The target is a DUF4406 domain-containing protein.

Target sequence: MKKLFISQPMRGKSDEQIIAERRTAIQTAMHYLNEDVEVIDSFFKAAPHDAKPLWFLGKSLELLSTADVVYFADGWQDYRGCKIEHDCAEAYGIKIL

Starting antibody Fv, numbered sequentially along each chain: VH: EVQLVESGGGLVQPGGSLRLSCAASGFTFRDYPMHWVRQAPGKGLEWVGLIDTKDGSTIYDPKFQDRATISADNSKNTAYLQMNSLRAEDTAVYYCARLSDSDRDYWGQGTLVTVSS VL: DIQMTQSPSSLSASVGDRVTITCRASRDIYKELNWYQQKPGKAPKVLIYYASKLIEGVPSRFSGSGSGTDYTLTISSLQPEDFATYYCLQSFDPPYTFGQGTKVEIK

Backbone model:
């Protein structure tokens, strides 16, 4: 099954907005691929106590490397992590939806 | 307080038509899609369709698409369901609802439509 | 269209029992599943959204779980006010579709 990575900033968004953005990302990917997709889970529960932002980005990039397509949710341009993920997707030929 | 009040139900003969109204109050009507859901006596819930009150766009369950029309009048905070070519199996309580993905739903009390000779 | 298959269609239980109700979607609905309670003569009331998130004010004995196509509502210790009919609803892709309902009755 093809894998979708969602780069989604969550700060300042309601649950309803976050759910709607994920639905849009999934439906966009299904339309592009003409098949169902597996959404890559990028939430990290077991981070080290003193994990720095770069640790989280590194784990996020590991997950991005397994993606067939990537979707960047509204507001991604305002976040350094999302911008780096976008640059990596472009540089390494991961399809950006 | 949020209130939804359906009206326009009643007895209709097969082949007839009916227009149901859903008067809304207590919230900004144009900010929320309005849904129609029905329930035949002793049966389960059945989604009929929705209207996005912001732009007037509609989505229907295909089984109703040829004979149902959902509309809204934002100046009256009212949504409508027009049903044509009614059959006995359309006998049901019809609800309007403001459904949410993350918050409490609001439903009207329902209005009964009876389709009978 | 996404079909929702809910089971069982009815069950009998005693106060204090653990009750489990399941819904299966005909395709992945990505956790966009809500659970509703309906008492006779009343409109449905949402209990759980996004498969597992409890609506404010709903008792903690209600819980939801699942992903993909398989979803479960659990009532950990049934109370007298919980005898009702329960429905799942998928809201991932229109037409939105309900399960056929599960009537929970007094044993």

All structures and binding effects here are computed predictions, with no experimental measurement behind them.

## Variant 1

Heavy-chain p.Asp101Phe with light-chain p.Asp93Tyr is predicted to be helpful. In CDR-H3, Asp101 forms a salt bridge with target Arg23, whereas Phe101 only grazes target Ile19. In CDR-L3, Asp93 and Tyr93 both just brush target Gln27. Light-chain Tyr49 and Lys53 settle against target Asp15 as heavy-chain Ser102 leaves it. These shifts do not clearly explain the gain, and neither replacement can be credited alone. This becomes the baseline.

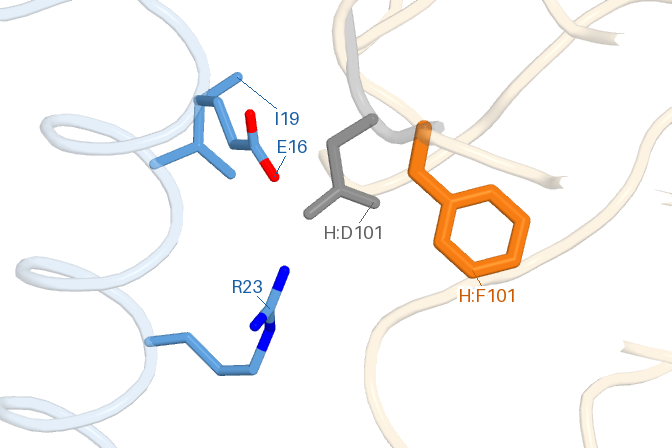
Heavy-chain p.Asp101Phe near target Glu16, Ile19 and Arg23, with the old side chain gray, the new one orange and target residues blue. These views use one predicted model apiece and draw its polar contacts as dashes; the description keeps to bonds found in a majority of the models.

## Variant 2

Light-chain p.Lys53Asn, p.Ser91Glu and p.Phe92Val together are predicted to be very harmful, leaving no reliable placement on the target. In the baseline, Lys53 pairs with target Asp15, Ser91 skims target Arg23, and Phe92 rests against Arg23 and Ile26. Losing a charge partner or shrinking the nonpolar surface could each contribute. The baseline stays.

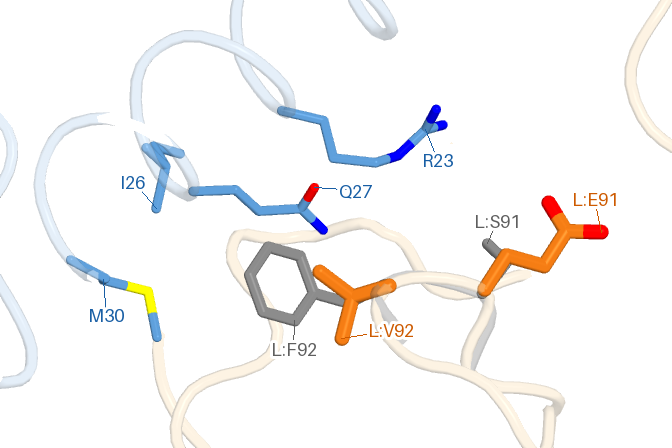
Light-chain p.Phe92Val and p.Ser91Glu, overlaid on the earlier pose, near target Arg23, Ile26, Gln27 and Met30.

## Variant 3

Light-chain p.Tyr30Arg is computed to be strongly unfavorable and is discarded. Tyr30, in CDR-L1, lies against target Ile26 and Val39 and hydrogen-bonds to the backbone of Val37. With arginine, the binding position becomes uncertain. A flexible, charged side chain is probably a poor substitute for a ring that covers a hydrophobic patch while presenting a hydroxyl.

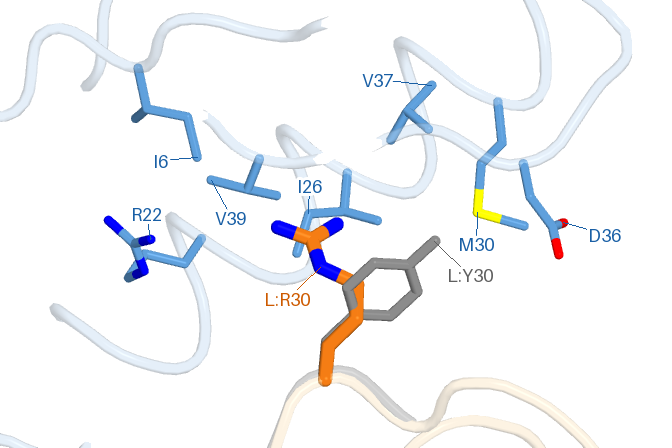
Light-chain p.Tyr30Arg, overlaid on the earlier pose, near target Ile26, Val37 and Val39.

## Variant 4

Heavy-chain p.Ser102Asp with p.Asp103Ser is predicted to be very harmful, and no dependable complex emerges. Baseline Ser102 sits against target Glu16, while Asp103 has no lasting contact. Moving the negative charge one position along CDR-H3 plausibly brings it too near that glutamate. The pair is dropped.

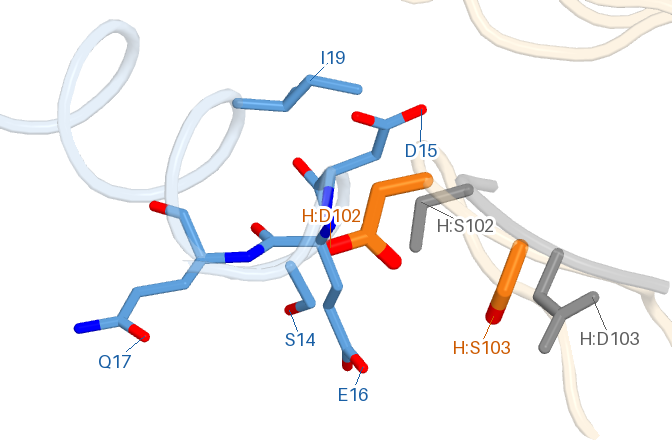
Heavy-chain p.Ser102Asp and p.Asp103Ser, overlaid on the earlier pose, near target Asp15, Glu16 and Ile19.

## Variant 5

Heavy-chain p.Lys54Ser is predicted to be harmless, with no real gain either. Neither side chain at this CDR-H2 position engages the target, which fits the neutral result. The baseline keeps lysine.

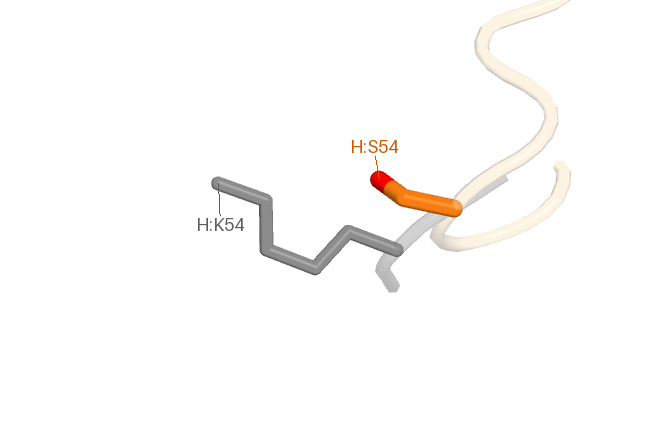
Heavy-chain p.Lys54Ser, with no target residue near enough to draw.

## Variant 6

The light-chain combination p.Ser52Asp, p.Pro94Lys and p.Tyr96Trp is computed to be favorable. None of these positions, the first in CDR-L2 and the others in CDR-L3, holds a stable target contact before or after. Heavy-chain Ser102 returns to target Asp15, while light-chain Lys53 loses its salt bridge there. An indirect effect on loop shape is possible, but the contacts leave the gain unexplained. All three replacements enter the baseline.

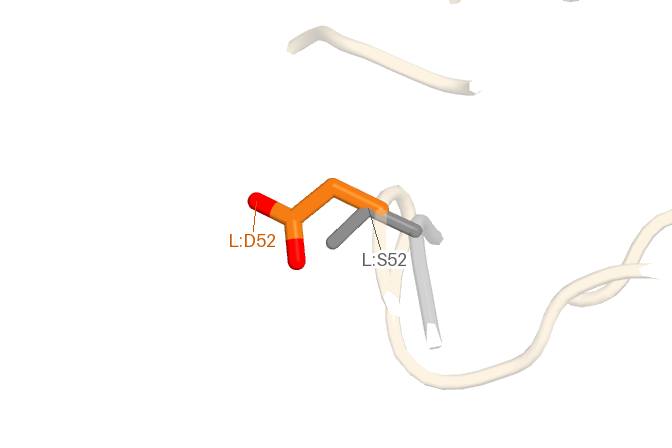
Light-chain p.Ser52Asp, with no target residue near enough to draw.

## Variant 7

Light-chain p.Arg27Asn, p.Tyr50Leu and p.Tyr93Phe are jointly predicted to be very harmful, with no trustworthy docking. In the current baseline, Arg27 forms a salt bridge with target Asp36, Tyr50 covers target Ile19, and Tyr93 now leans on target Met30. The variant removes a charge, a ring and a hydroxyl from these respective sites, so the cause cannot be separated. It is set aside.

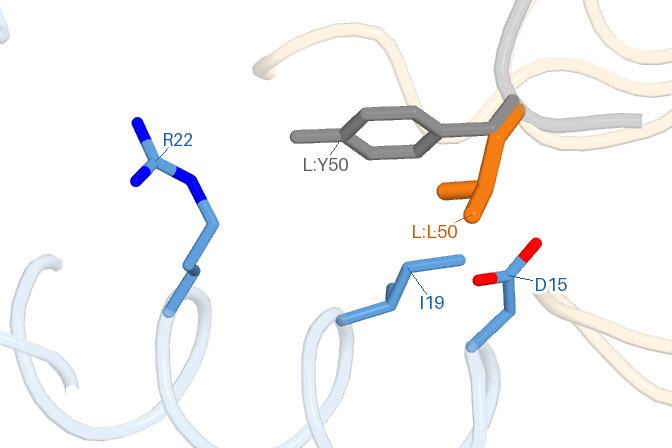
Light-chain p.Tyr50Leu, overlaid on the earlier pose, near target Asp15, Ile19 and Arg22.

## Variant 8

On its own, light-chain p.Arg27Glu is computed to be strongly unfavorable. It puts an acid in place of the CDR-L1 arginine that pairs with target Asp36, and the antibody no longer has a well-defined position. Attraction likely turns into repulsion at this target loop. Arg27 stays.

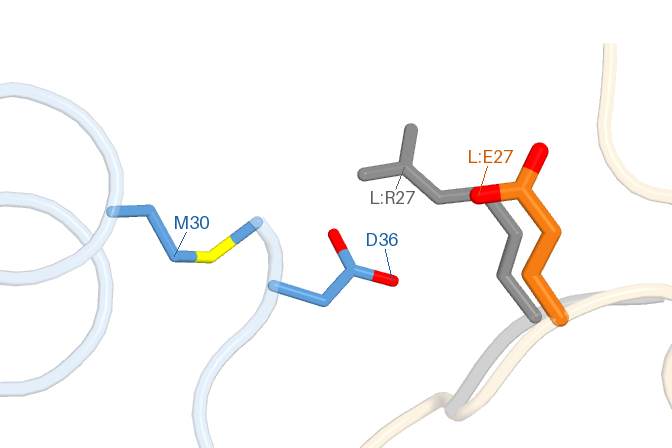
Light-chain p.Arg27Glu, overlaid on the earlier pose, near target Met30 and Asp36.

## Variant 9

Heavy-chain p.Ser102Asp and p.Asp103Ser, combined with light-chain p.Glu32Phe, are predicted to be harmful. Baseline Ser102 touches target Asp15 and Glu16 and hydrogen-bonds to the Glu16 backbone. Asp102 contacts Glu16 and Ile19 but loses that bond and brings like charges together; position 103 stays out of contact. Phe32 keeps the contacts of Glu32 with target Ile19 and Arg23 but cannot form its salt bridge to Arg23.

Light-chain Lys53 gains contact with target Asp15 and Ile19, and light-chain Ser91 gains a backbone hydrogen bond with Arg23. These apparently fail to offset the poorer charge matching, and the baseline holds.

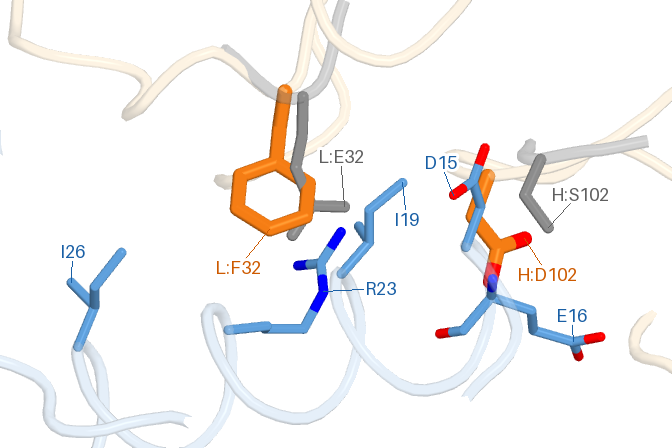
Heavy-chain p.Ser102Asp and light-chain p.Glu32Phe near target Asp15, Glu16, Ile19 and Arg23.

## Variant 10

Heavy-chain p.Ser102Asp with light-chain p.Glu32Phe and p.Tyr93Ser is computed to be strongly unfavorable, giving no reliable bound arrangement. The first two replacements again put an acid by target Glu16 and remove the partner of target Arg23. Unlike variant 9, this one also keeps heavy-chain Asp103 and strips away the ring that meets target Met30. Either difference might deepen the loss. Nothing is carried forward.

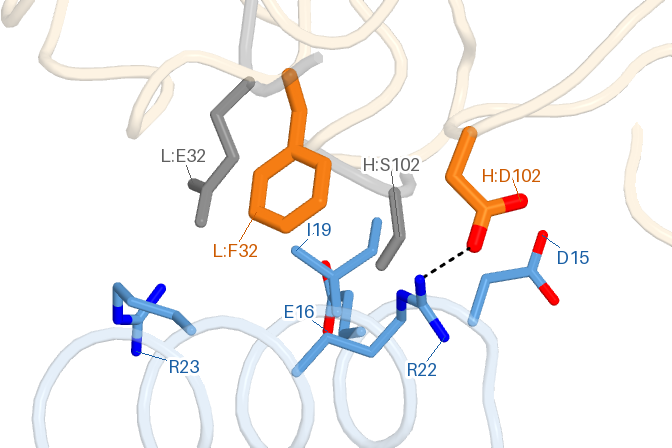
Light-chain p.Glu32Phe and heavy-chain p.Ser102Asp near target Glu16, Ile19 and Arg23.

## Variant 11

Light-chain p.Tyr30Glu plus p.Lys53Ile is predicted to be very harmful, and the docking is uncertain. Lys53 makes only marginal contact with target Asp15 in this baseline, so suspicion falls more on position 30. Glutamate, like arginine earlier, would place a charge against hydrophobic target Ile26 and Val39. The baseline is unchanged.

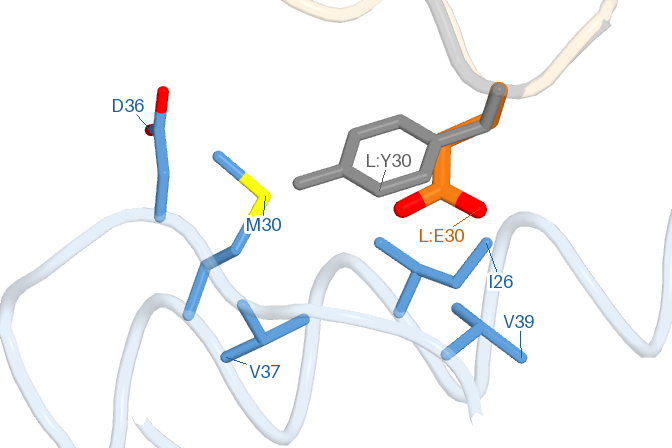
Light-chain p.Tyr30Glu, overlaid on the earlier pose, near target Ile26, Val37 and Val39.

## Variant 12

Together, heavy-chain p.Ser102Gly and light-chain p.Tyr30Ser and p.Tyr93Trp are computed to be strongly unfavorable. Gly102 gives up the hydrogen bond to target Glu16 and only brushes Asp15. Ser30 just reaches target Arg22 and Ile26, losing Val39 and the bond to Val37, which suggests that a hydroxyl without the ring is insufficient. Trp93 preserves contact with target Met30, though light-chain Phe92 loses it. This thinner interface is not adopted.

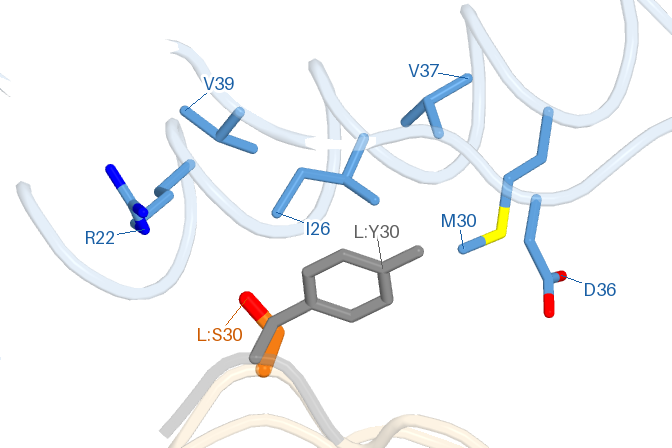
Light-chain p.Tyr30Ser near target Arg22, Ile26, Val37 and Val39.

## Variant 13

Light-chain p.Tyr30Asn with p.Glu32Leu is predicted to be very harmful, with no credible placement. Asparagine offers little nonpolar surface for target Ile26 and Val39. Leucine might suit target Ile19 but cannot replace the salt bridge to Arg23. Either CDR-L1 change could be responsible, and both are discarded.

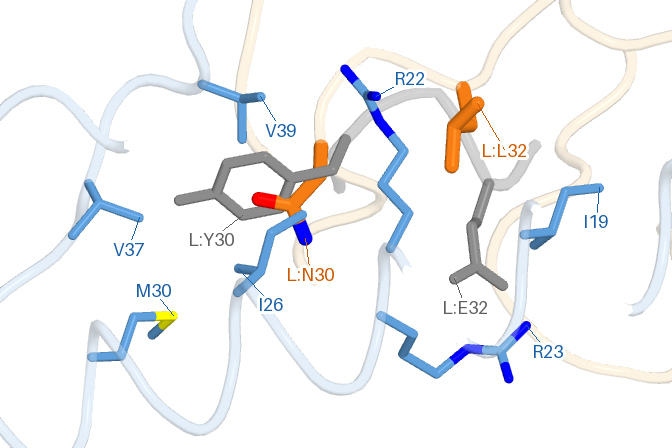
Light-chain p.Tyr30Asn and p.Glu32Leu near target Ile19, Arg23, Ile26 and Val39.

## Variant 14

Heavy-chain p.Ser102Asn with light-chain p.Arg27Lys and p.Tyr93Trp is computed to be strongly unfavorable. Asn102 disengages from target Asp15 and Glu16. Lys27, although still positive, loses the salt bridge to target Asp36, perhaps because it lacks arginine's reach. Trp93 extends beyond target Met30 to Asn34, Glu35 and Asp36. Light-chain Tyr30 also gains Met30, while light-chain Glu32 leaves target Ile19. The broader tryptophan contact seems not to compensate, and the baseline stands.

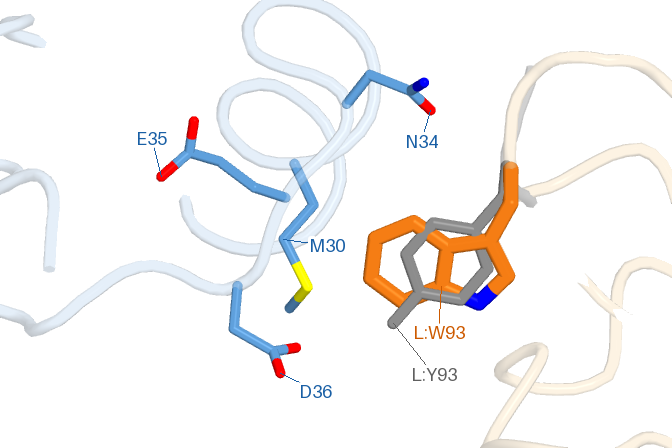
Light-chain p.Tyr93Trp, with the old binder overlaid on the new pose, near target Met30, Asn34, Glu35 and Asp36.

## Variant 15

Light-chain p.Asp52Ser and p.Tyr93Asp, both returns to starting residues, are predicted to be harmful as a pair. Position 52 stays out of contact. Asp93 gives up the tyrosine's contact with target Met30 and merely grazes Gln27, while light-chain Phe92 gains contact and a backbone hydrogen bond with Gln27. Losing the ring beside methionine is a plausible cause, though an indirect role for position 52 remains possible. The baseline keeps Asp52 and Tyr93.

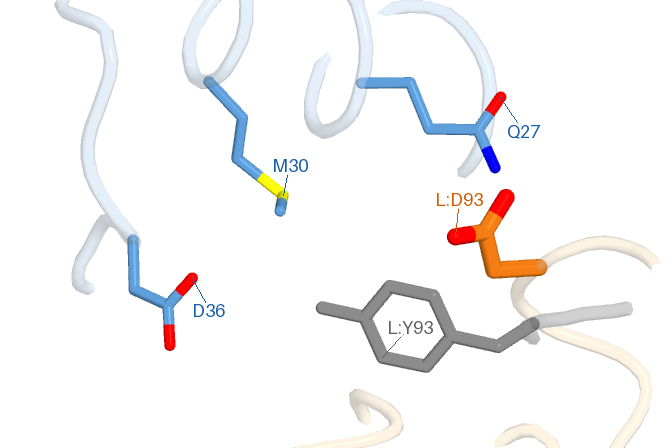
Light-chain p.Tyr93Asp near target Gln27, Met30 and Asp36.

## Variant 16

Light-chain p.Asp28Asn is predicted to be helpful. Both side chains at this CDR-L1 position only skim target Val37. Light-chain Phe92 gains contact and a backbone hydrogen bond with target Gln27, but it also does so in variant 15, so that is unlikely to be the whole explanation. Removing a negative charge near the target loop carrying Asp36 may ease repulsion. This becomes the baseline.

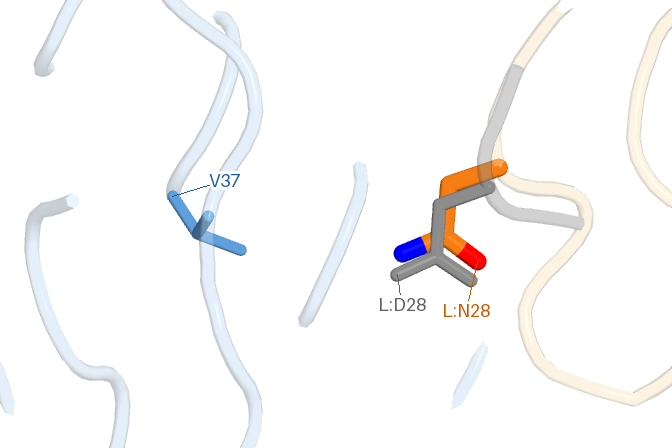
Light-chain p.Asp28Asn near target Val37.

## Variant 17

Heavy-chain p.Ser100His with light-chain p.Arg27His and p.Phe92Tyr is computed to be strongly unfavorable, leaving the complex poorly defined. Baseline Ser100 hydrogen-bonds to target Glu16, where histidine may be too bulky. Mostly neutral histidine is also a weak substitute for Arg27 opposite target Asp36. Tyr92 adds a hydroxyl to a ring nestled among target Arg23, Ile26, Gln27 and Met30. Any of these could matter, and none is kept.

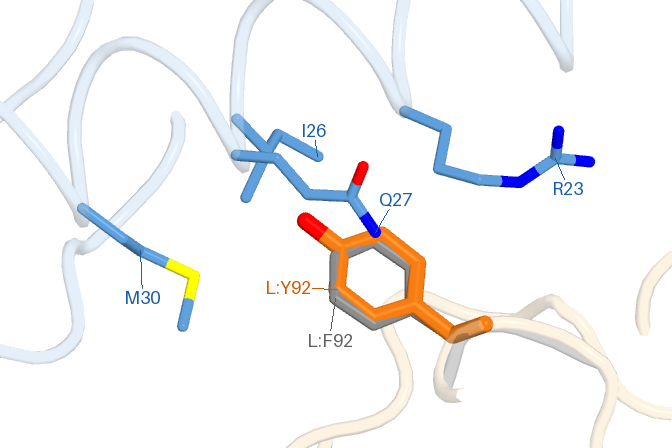
Light-chain p.Phe92Tyr, overlaid on the earlier pose, near target Arg23, Ile26, Gln27 and Met30.

## The resulting design

Variant 16 is the best design, computed to be much more favorable than the start, with a confidently modelled interface. It carries heavy-chain p.Asp101Phe and light-chain p.Asp28Asn, p.Ser52Asp, p.Asp93Tyr, p.Pro94Lys and p.Tyr96Trp.

Final sequence: VH: EVQLVESGGGLVQPGGSLRLSCAASGFTFRDYPMHWVRQAPGKGLEWVGLIDTKDGSTIYDPKFQDRATISADNSKNTAYLQMNSLRAEDTAVYYCARLSFSDRDYWGQGTLVTVSS VL: DIQMTQSPSSLSASVGDRVTITCRASRNIYKELNWYQQKPGKAPKVLIYYADKLIEGVPSRFSGSGSGTDYTLTISSLQPEDFATYYCLQSFYKPWTFGQGTKVEIK

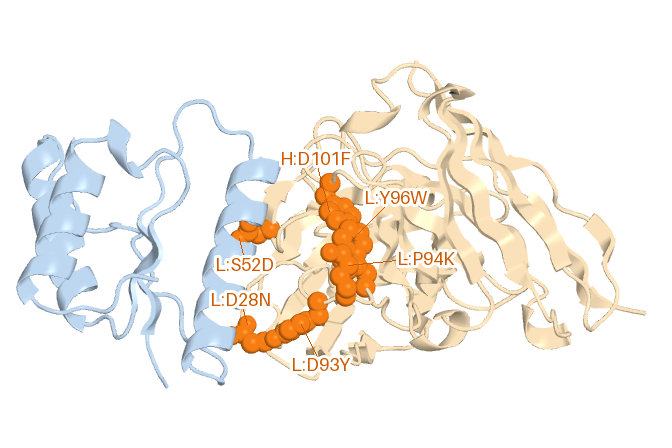
The whole final complex, with the target pale blue, the binder pale orange and side chains that differ from the start as orange spheres.

## What the predictions favor

The predictions favor aromatic light-chain residues along the target's helical surface: Tyr49 and Tyr50 at Ile19, Phe92 across Arg23, Ile26, Gln27 and Met30, and Tyr93 at Met30. Light-chain Tyr30 covers target Ile26 and Val39 while bonding to the Val37 backbone, and every variant replacing it fares much worse.

Around these rings, they favor matched charges, with light-chain Arg27 opposite target Asp36 and light-chain Glu32 opposite target Arg23. Neutral Asn is preferred to Asp at light-chain position 28. Target Asp15 and Glu16 suit hydroxyl-bearing partners: light-chain Tyr49 and the small heavy-chain Ser100 and Ser102. Not every salt bridge needs preserving, since those of heavy-chain Asp101 and light-chain Lys53 disappear in improved variants.

The changes to avoid are charged or small residues at light-chain position 30, an acid facing target Asp36 or Glu16, and loss of the light-chain Glu32 charge. Among light-chain interface positions, only 27, 28 and 30 are tested singly, so the other preferences rest on combined replacements and modelled contacts.